# Reading an antibody interface with XisI

The target is the XisI protein from Bacteroidota: MDKITQYQQIILALLQEYAAIKKTLTPGITSQLLIDRENHHYQLLSIGWHNNRFTYTIAFHFDIIDGKIWIQQNNTDALIADELVEKGVSREDIVLGFVPEKAREYSGYGMG

The starting antibody Fv, numbered sequentially along each chain: VH: QITLKESGPTLVKPTQTLTLTCTFSGFSLIPGNVFGSWIRQPPGKALEWLASISGNELEIYNPSLKSRLTVTKDTSKNQVVLTMTNMDPVDTATYYCARLDNDVFDYWGQGTLVTVSS VL: DIQMTQSPSSLSTSVGDRVTITCRASQDISNELAWYQQKPGKAPKLLIYDATSLQSGVASRFSGSGSGTDFTFTISSLQPEDVATYFCQQYYSVHPTFGQGTKLEIK

Backbone model:
């Protein structure tokens, strides 16, 4: 199995785990998994009405760019980069896309 | 409405460890692109940035003070905690917490004066 | 370590006057500079970011200019409520540094 396919499977497994957790938390709010397999865009979002408030929130956004996983959004308190490492992703292949480029060298992950 | 508030001791003896807590509301560190930060201002002197922490494990320290500083967070309590070891009278200053967003400090706490004396 | 040098260190002028404060960086910082206002006993307030951009809710009499190493902060017509100390801050480096401040008074 090539690296990009392995990374895709890891991302999808993580997003499905979090989708299952979010499904049980708030009535009226659903999780949607938005997947572009061809261009390697992977999102988990929450959407819906609860207590007269509309929710539309992206929990995670991952891209695979040049063989690296870019974490473009993490709106959770999860240490998602560490979870990727635990599932077999090399630290140098993870980029914190939401962090300014000048700060990435202090992350312990890749530079992009 | 975004607010930040510093709490902790106002008097510390030389060599002791200072621990300050910043409690904030109206925003979250969870997105990871927003940092909780500590800045100090000695009386009559310039502001000095100490450390910043994001909700996603990124900690950045002033290199001249890094050996004495630890910044931690508790996102469930909306808190950022600064620990500074081996305090000295020259560390007497007003300590601020602030939100770092897009590399600028857009919201500040009121500050707390910490005096270091024997 | 990027040093920020402000001039003057203090300034006393009249209501309605144009006020100019300068900030010089020890190296090229592009436009990555902010200006803050700090009133006595209060925390700093962000006025200008990216050298020239006005923060939301800030009066239009405040402006900034410059790039590279030399930056200018201007109050077009001084008001009584503008009595404060003004600071520049660079964010070109991941380690921000501040100018020493300019204390502005009304004579």
């Amino acid at each position: 199995m090539d690296k990009i396919t392995q990374y895709q499977q890891i991302i999808l497994a993580l997003l499905q785990e979090y989708a299952a957790i979010k499904k049980t938390l708030t009535p009226g709010i659903t999780s949607q998994l938005l997947i572009d397999r061809e261009n390697h865009h992977y999102q988990l979002l929450s959407i819906g009405w609860h207590n007269n408030r509309f929710t539309y929130t992206i929990a995670f956004h991952f891209d695979i760019i040049d063989g690296k996983i870019w974490i473009q959004q993490n709106n959770t308190d999860a240490l998602i980069a560490d979870e990727l490492v635990e599932k077999g992703v090399s630290r140098e292949d993870i980029v914190l896309g939401f962090v300014p480029e000048k700060a990435r060298e202090y992350s312990g992950y890749g530079m992009g | 409405q975004i607010t930040l508030k510093e709490s902790g001791p106002t008097l510390v003896k030389p060599t002791q460890t200072l621990t300050l807590t910043c409690t904030f509301s109206g925003f979250s560190l969870i997105p990871g692109n927003v940092f909780g930060s500590w800045i100090r201002q000695p009386p009559g002197k310039a502001l000095e940035w100490l450390a910043s922490i994001s909700g996603n494990e990124l900690e950045i320290y002033n290199p001249s003070l890094k050996s004495r500083l630890t910044v931690t967070k508790d996102t469930s309590k909306n808190q950022v905690v600064l620990t500074m070891t081996n305090m000295d009278p020259v560390d007497t200053a007003t300590y601020y917490c602030a939100r770092l967003d897009n590399d600028v400090f857009d919201y500040w706490g009121q500050g707390t004066l910490v005096t270091v004396s024997s | 370590d990027i040093q920020m040098t402000q001039s003057p260190s203090s300034l006393s002028t009249s209501v309605g006057d144009r006020v100019t404060i300068t900030c010089r960086a020890s190296q090229d910082i592009s436009n990555e500079l902010a200006w803050y206002q700090q009133k006595p006993g209060k925390a700093p307030k962000l006025l200008i970011y990216d050298a020239t951009s006005l923060q939301s809710g800030v009066a239009s009499r405040f402006s900034g200019s410059g790039s590279g190493t030399d930056f200018t902060f201007t109050i077009s017509s001084l008001q009584p409520e503008d009595v404060a100390t003004y600071f520049c801050q660079q964010y070109y480096s991941v380690h921000p540094t501040f100018g020493q401040g300019t204390k502005l008074e009304i004579k």

All structures and binding effects described here are computed, not measured.

## CDR-H3, CDR-H2 and CDR-L3

What does VH Asp103Gly do in CDR-H3? It is predicted to weaken binding. The aspartate forms a salt bridge with target Lys102, which glycine cannot supply. That loss is a plausible cause, although the variant cannot be placed reliably on the target.

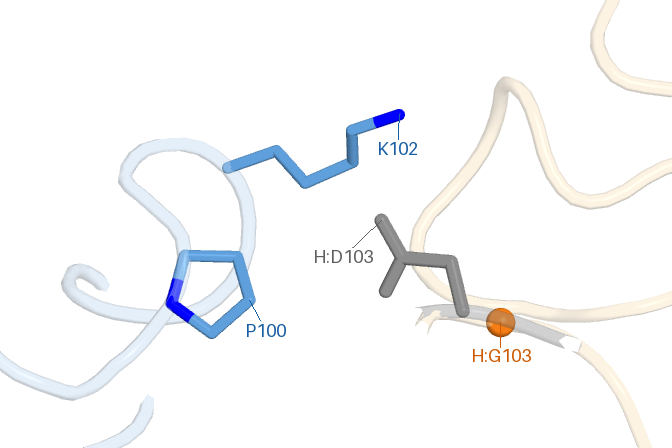
VH Asp103Gly near target Pro100 and Lys102, with the old side chain gray, the new residue orange and target residues blue. Here and below, any dashes link polar atoms that lie close in one sampled model; the text follows the consensus of the predictions, so the two can differ.

How does the starting design respond to VH Asn56Asp/VL His95Phe? The modelled interface improves, and this variant becomes the incumbent. VH residue 56 still rests against target Phe98, while VL Phe95 gives up histidine's hydrogen bond to target Tyr106 but keeps the packing. Framework residue VH Thr75 also gains contact with target Asp77. A nonpolar ring may suit the target tyrosine, but neither substitution can be credited alone.

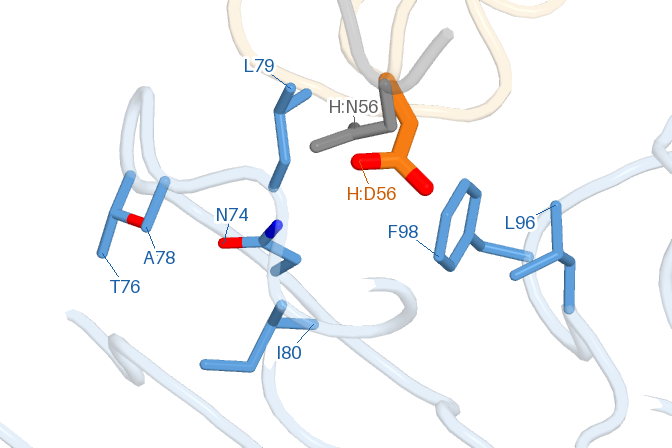
VH Asn56Asp among target residues including Asn74, Leu79 and Phe98.

What follows from VL Tyr92Phe/Phe95Pro in CDR-L3? Predicted binding is much weaker. In the incumbent, VL Tyr92 only grazes target Lys102, whereas VL Phe95 lies against target Tyr106. Proline removes that aromatic ring and restricts the backbone, possibly distorting the loop, but there is no dependable pose to check.

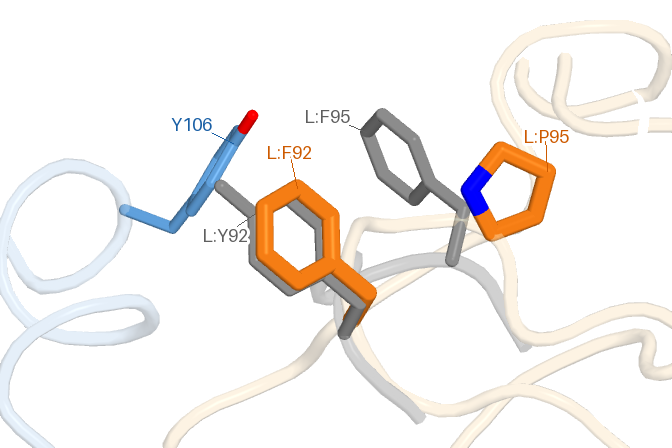
VL Tyr92Phe/Phe95Pro laid onto the earlier design's pose, beside target Tyr106.

And VH Ser54Tyr, in CDR-H2? The modelled interaction gets stronger, so the substitution is carried forward. Serine makes no consistent contact, but tyrosine reaches target Val99, Pro100 and Ala103, a nonpolar patch that probably rewards being covered by a broad ring. The pose also shifts: VH Phe35 meets target Phe98, VH Glu57 hydrogen-bonds to the backbone of target Ile80, and VH Asp56 leaves target Phe98 and sits near the like-charged target Asp77.

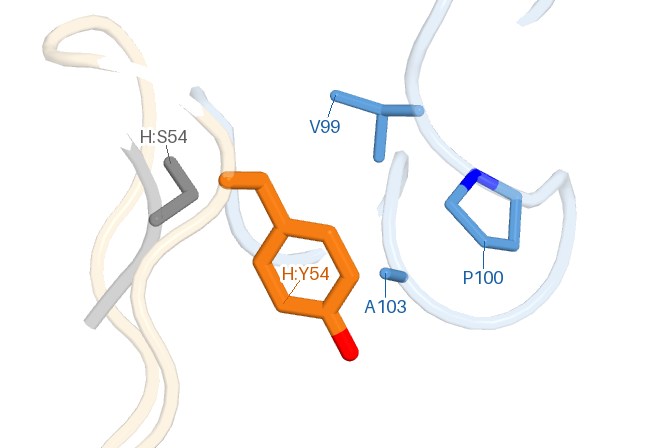
VH Ser54Tyr with target Val99, Pro100 and Ala103.

## Around target Phe98 and Tyr106

How does the new incumbent fare with VH Phe35Ile/VL Val94Lys? Predicted affinity decreases sharply. VH Ile35 scarcely reaches target Phe98, where phenylalanine packed. VL Lys94 keeps valine's contact with target Tyr106 but loses target Lys102 and Ala103, and VH Glu57 comes away from target Leu79. Poorer packing and an added positive charge near the target lysine could both contribute.

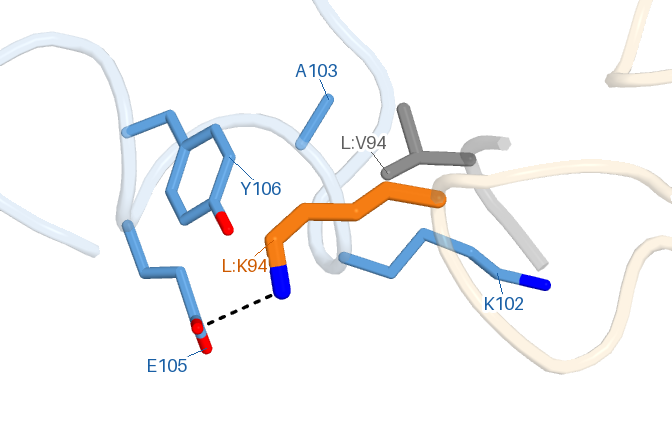
VL Val94Lys with target Lys102, Ala103, Glu105 and Tyr106.

What about VH Leu58Ile/VL Phe95Trp? The modelled interface deteriorates. VH Ile58 trades target Ala103 for Val99 while keeping Tyr106 and Ser107, and the larger VL Trp95 only brushes target Tyr106. VH Gly32 gains a backbone hydrogen bond with target Asn74, but VH Glu57 loses its contacts with target Leu79 and Ile80. Both replacements are hydrophobic, so shape seems to matter too.

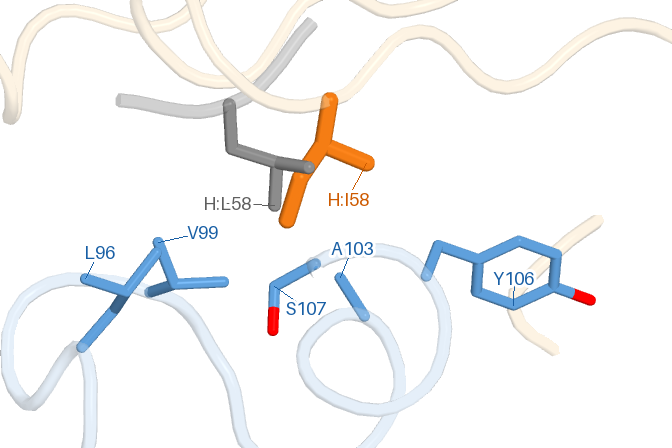
VH Leu58Ile with target Leu96, Val99, Ala103, Tyr106 and Ser107.

What happens with VH Tyr54Arg? The modelled interaction gets much weaker, and no trustworthy pose emerges. The ring covering target Val99, Pro100 and Ala103 gives way to a flexible, charged side chain, presumably a poor match for that nonpolar surface.

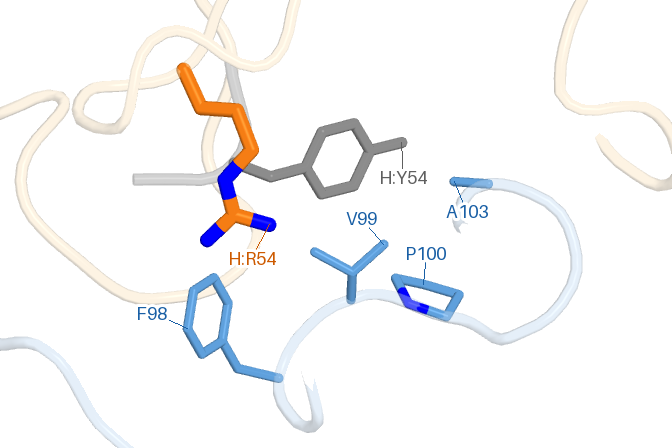
VH Tyr54Arg with target Phe98, Val99, Pro100 and Ala103.

## CDR-H1 and its neighbors

Does VH Pro31Glu make a difference? Predicted binding is about the same. Proline skims target Gln73 and Asn75, and glutamate skims only the latter, suggesting that this position is too peripheral for its charge to matter.

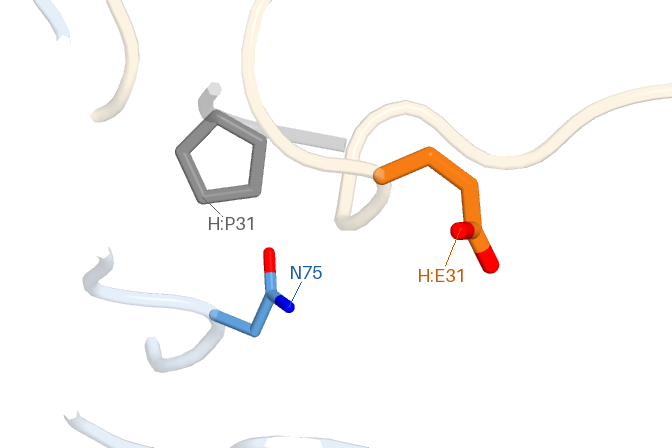
VH Pro31Glu near target Asn75, with the old binder laid onto the new pose.

What comes of VH Phe35Tyr/VL Ser93Thr? Predicted affinity hardly changes, and the incumbent stays. VH Tyr35 preserves the packing against target Phe98 and adds a hydrogen bond to its backbone, while VL residue 93 remains at the fringe of target Lys102. The new bond may merely repay the cost of taking polar groups out of water.

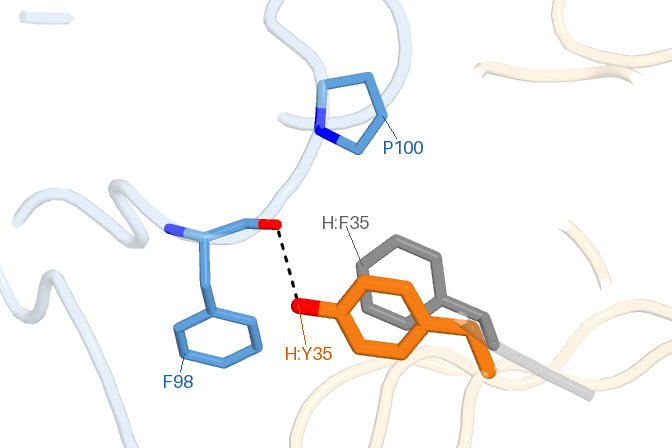
VH Phe35Tyr with target Phe98 and Pro100.

How does VH Pro31Asp compare with the incumbent? The modelled interaction holds level, and proline is retained. Aspartate makes only glancing contact with target Asn75. Neighboring VH Ile30 gains a backbone hydrogen bond to that residue, without evident benefit.

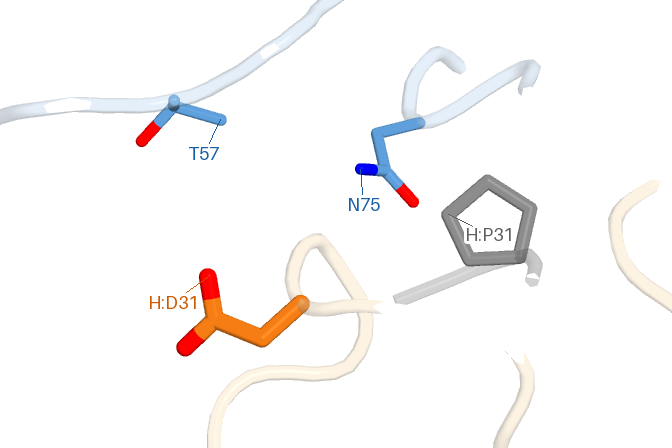
VH Pro31Asp near target Thr57 and Asn75, with the old binder laid onto the new pose.

What is the effect of VH Gly55Asn/Glu57Asn in CDR-H2? Predicted binding is weaker. Unlike glycine, VH Asn55 engages the target, at Phe98 and the backbone of Asn74. However, VH Glu57 had packed against target Leu79 and Phe98 and hydrogen-bonded to target Asn74 and the backbones of Ile80 and Ala81. The shorter, neutral VH Asn57 keeps only the Leu79 contact, a loss that probably outweighs the gains.

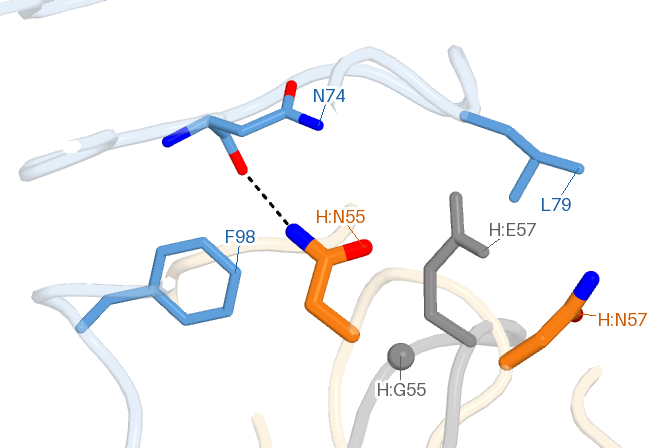
VH Gly55Asn/Glu57Asn near target Asn74, Leu79 and Phe98, with the old binder laid onto the new pose.

Where does VH Leu29Ile/Pro31Asn lead? Predicted affinity increases, and both substitutions join the incumbent. VH residue 29 has no consistent target contact in either form, and VH Asn31, like proline, only brushes target Asn75. The contacts do not explain this gain.

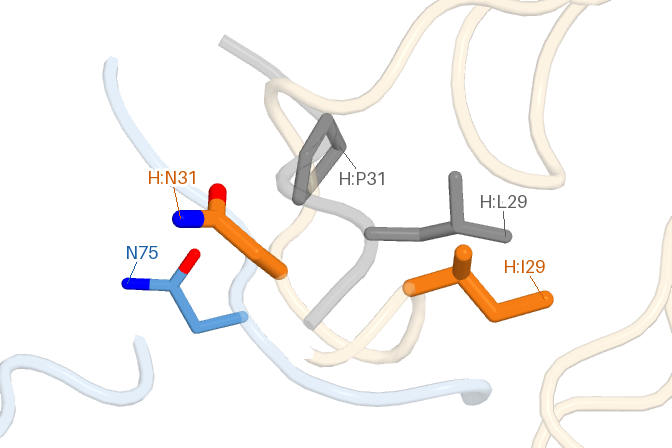
VH Leu29Ile/Pro31Asn near target Asn75, with the old binder laid onto the new pose.

## Along the target from Phe98 to Ser107

What does VH Phe35Asp/VL Tyr91Leu bring? The modelled interface deteriorates greatly, despite some new contacts elsewhere. VH Asp35 loses the packing against target Phe98, and VH Ile30 parts from target Thr76. VL Leu91 keeps the backbone hydrogen bond to target Lys102, so the missing VH ring is the likelier cause, though this trial does not isolate it.

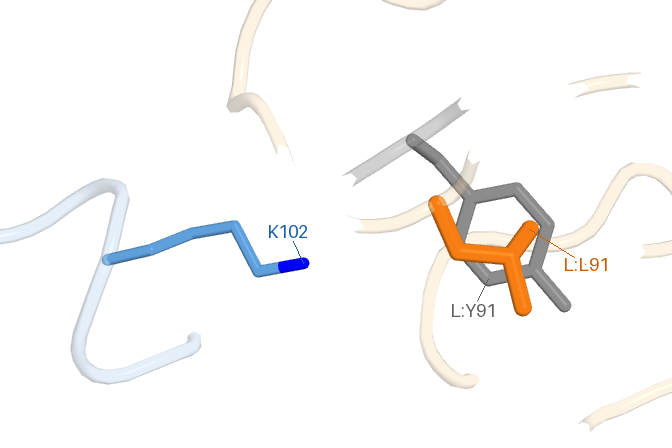
VL Tyr91Leu beside target Lys102.

And VL Tyr91Arg on its own? Predicted binding is essentially unchanged, so tyrosine stays. The backbone hydrogen bond to target Lys102 survives, and bringing a positive charge near that lysine has no apparent net cost.

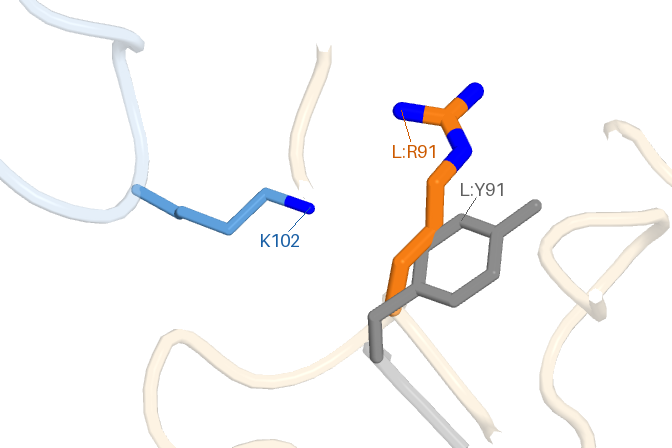
VL Tyr91Arg beside target Lys102.

How does VH Asn31Glu/Tyr54Ile turn out? The pair is predicted to weaken binding substantially. VH Glu31 remains marginal, near target Thr57 and Asn75. VH Ile54 meets target Phe98 instead of covering Val99, Pro100 and Ala103, and VH Ile60 loses target Tyr106. Since glutamate was tolerated earlier at VH position 31, suspicion falls on isoleucine, which is nonpolar but lacks tyrosine's reach.

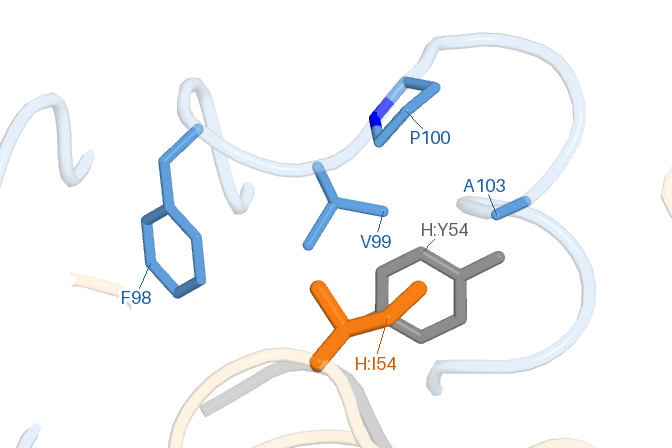
VH Tyr54Ile with target Phe98, Val99, Pro100 and Ala103.

What if the substitution is VL Tyr91Val? Predicted affinity stays about level, and the incumbent remains. The hydrogen bond to target Lys102 again persists, and because it comes from the backbone, it plausibly needs no particular side chain.

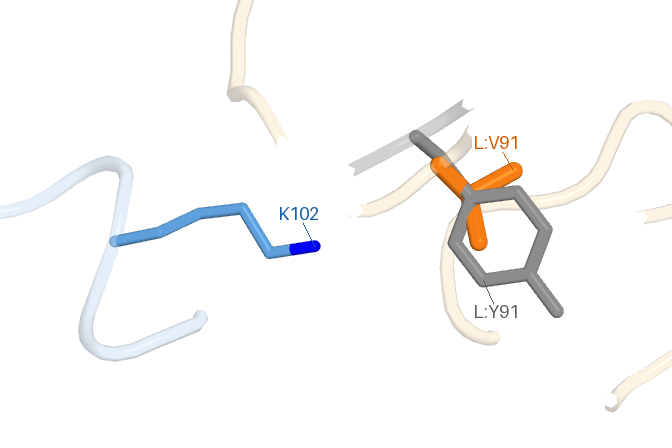
VL Tyr91Val beside target Lys102.

What results from VH Leu58Gln/Asp103Tyr? The modelled interaction gets far weaker. VH Gln58 gains contact with target Val99 and a hydrogen bond to the backbone of target Tyr106, but loses leucine's packing against Ala103 and Tyr106. VH Tyr103 lies against target Pro100 and Lys102 and bonds to the backbone of target Glu101, but the salt bridge is gone. The new contacts apparently cannot replace the lost charge pairing and nonpolar fit.

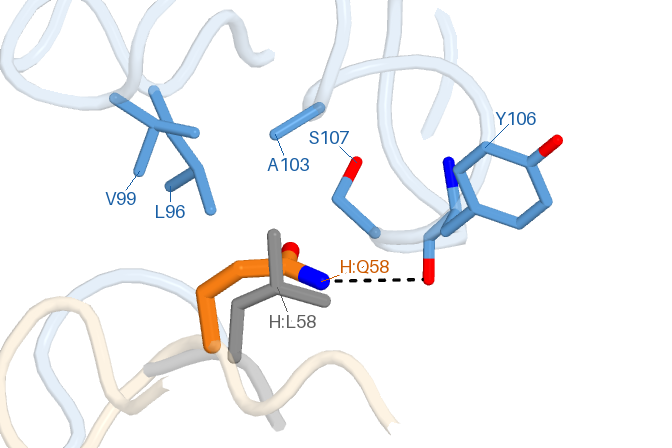
VH Leu58Gln with target Leu96, Val99, Ala103, Tyr106 and Ser107.

## The whole interface

The best design overall carries VH Leu29Ile/Pro31Asn/Ser54Tyr/Asn56Asp and VL His95Phe. Its predicted binding is much stronger than the starting design's, and its interface is modelled with moderate confidence.

Its sequence is: VH: QITLKESGPTLVKPTQTLTLTCTFSGFSIINGNVFGSWIRQPPGKALEWLASIYGDELEIYNPSLKSRLTVTKDTSKNQVVLTMTNMDPVDTATYYCARLDNDVFDYWGQGTLVTVSS VL: DIQMTQSPSSLSTSVGDRVTITCRASQDISNELAWYQQKPGKAPKLLIYDATSLQSGVASRFSGSGSGTDFTFTISSLQPEDVATYFCQQYYSVFPTFGQGTKLEIK

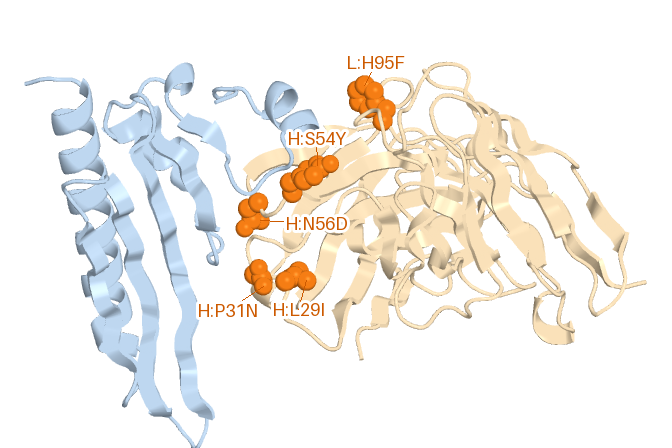
The final complex, with the target pale blue, the binder pale orange and side chains that differ from the start as orange spheres.

For this target, the predictions favor well-fitted aromatic and nonpolar side chains. Tyrosine at VH 54 covers target Val99, Pro100 and Ala103, and phenylalanine or tyrosine at VH 35 meets target Phe98. VH Leu58, VH Ile60, VL Val94 and VL Phe95 gather around target Tyr106, though the evidence there comes from contacts and paired substitutions.

They also favor keeping specific acids: VH Asp103, which pairs with target Lys102 alongside VL Glu32, and VH Glu57, which hydrogen-bonds to target Asn74 and the backbone of Ile80. VH 31 and VL 91 tolerate varied side chains.

The predictions argue against arginine or isoleucine at VH 54, losing the ring at VH 35, lysine at VL 94, and proline or tryptophan at VL 95. They likewise disfavor giving up established packing or a salt bridge in exchange for new hydrogen bonds.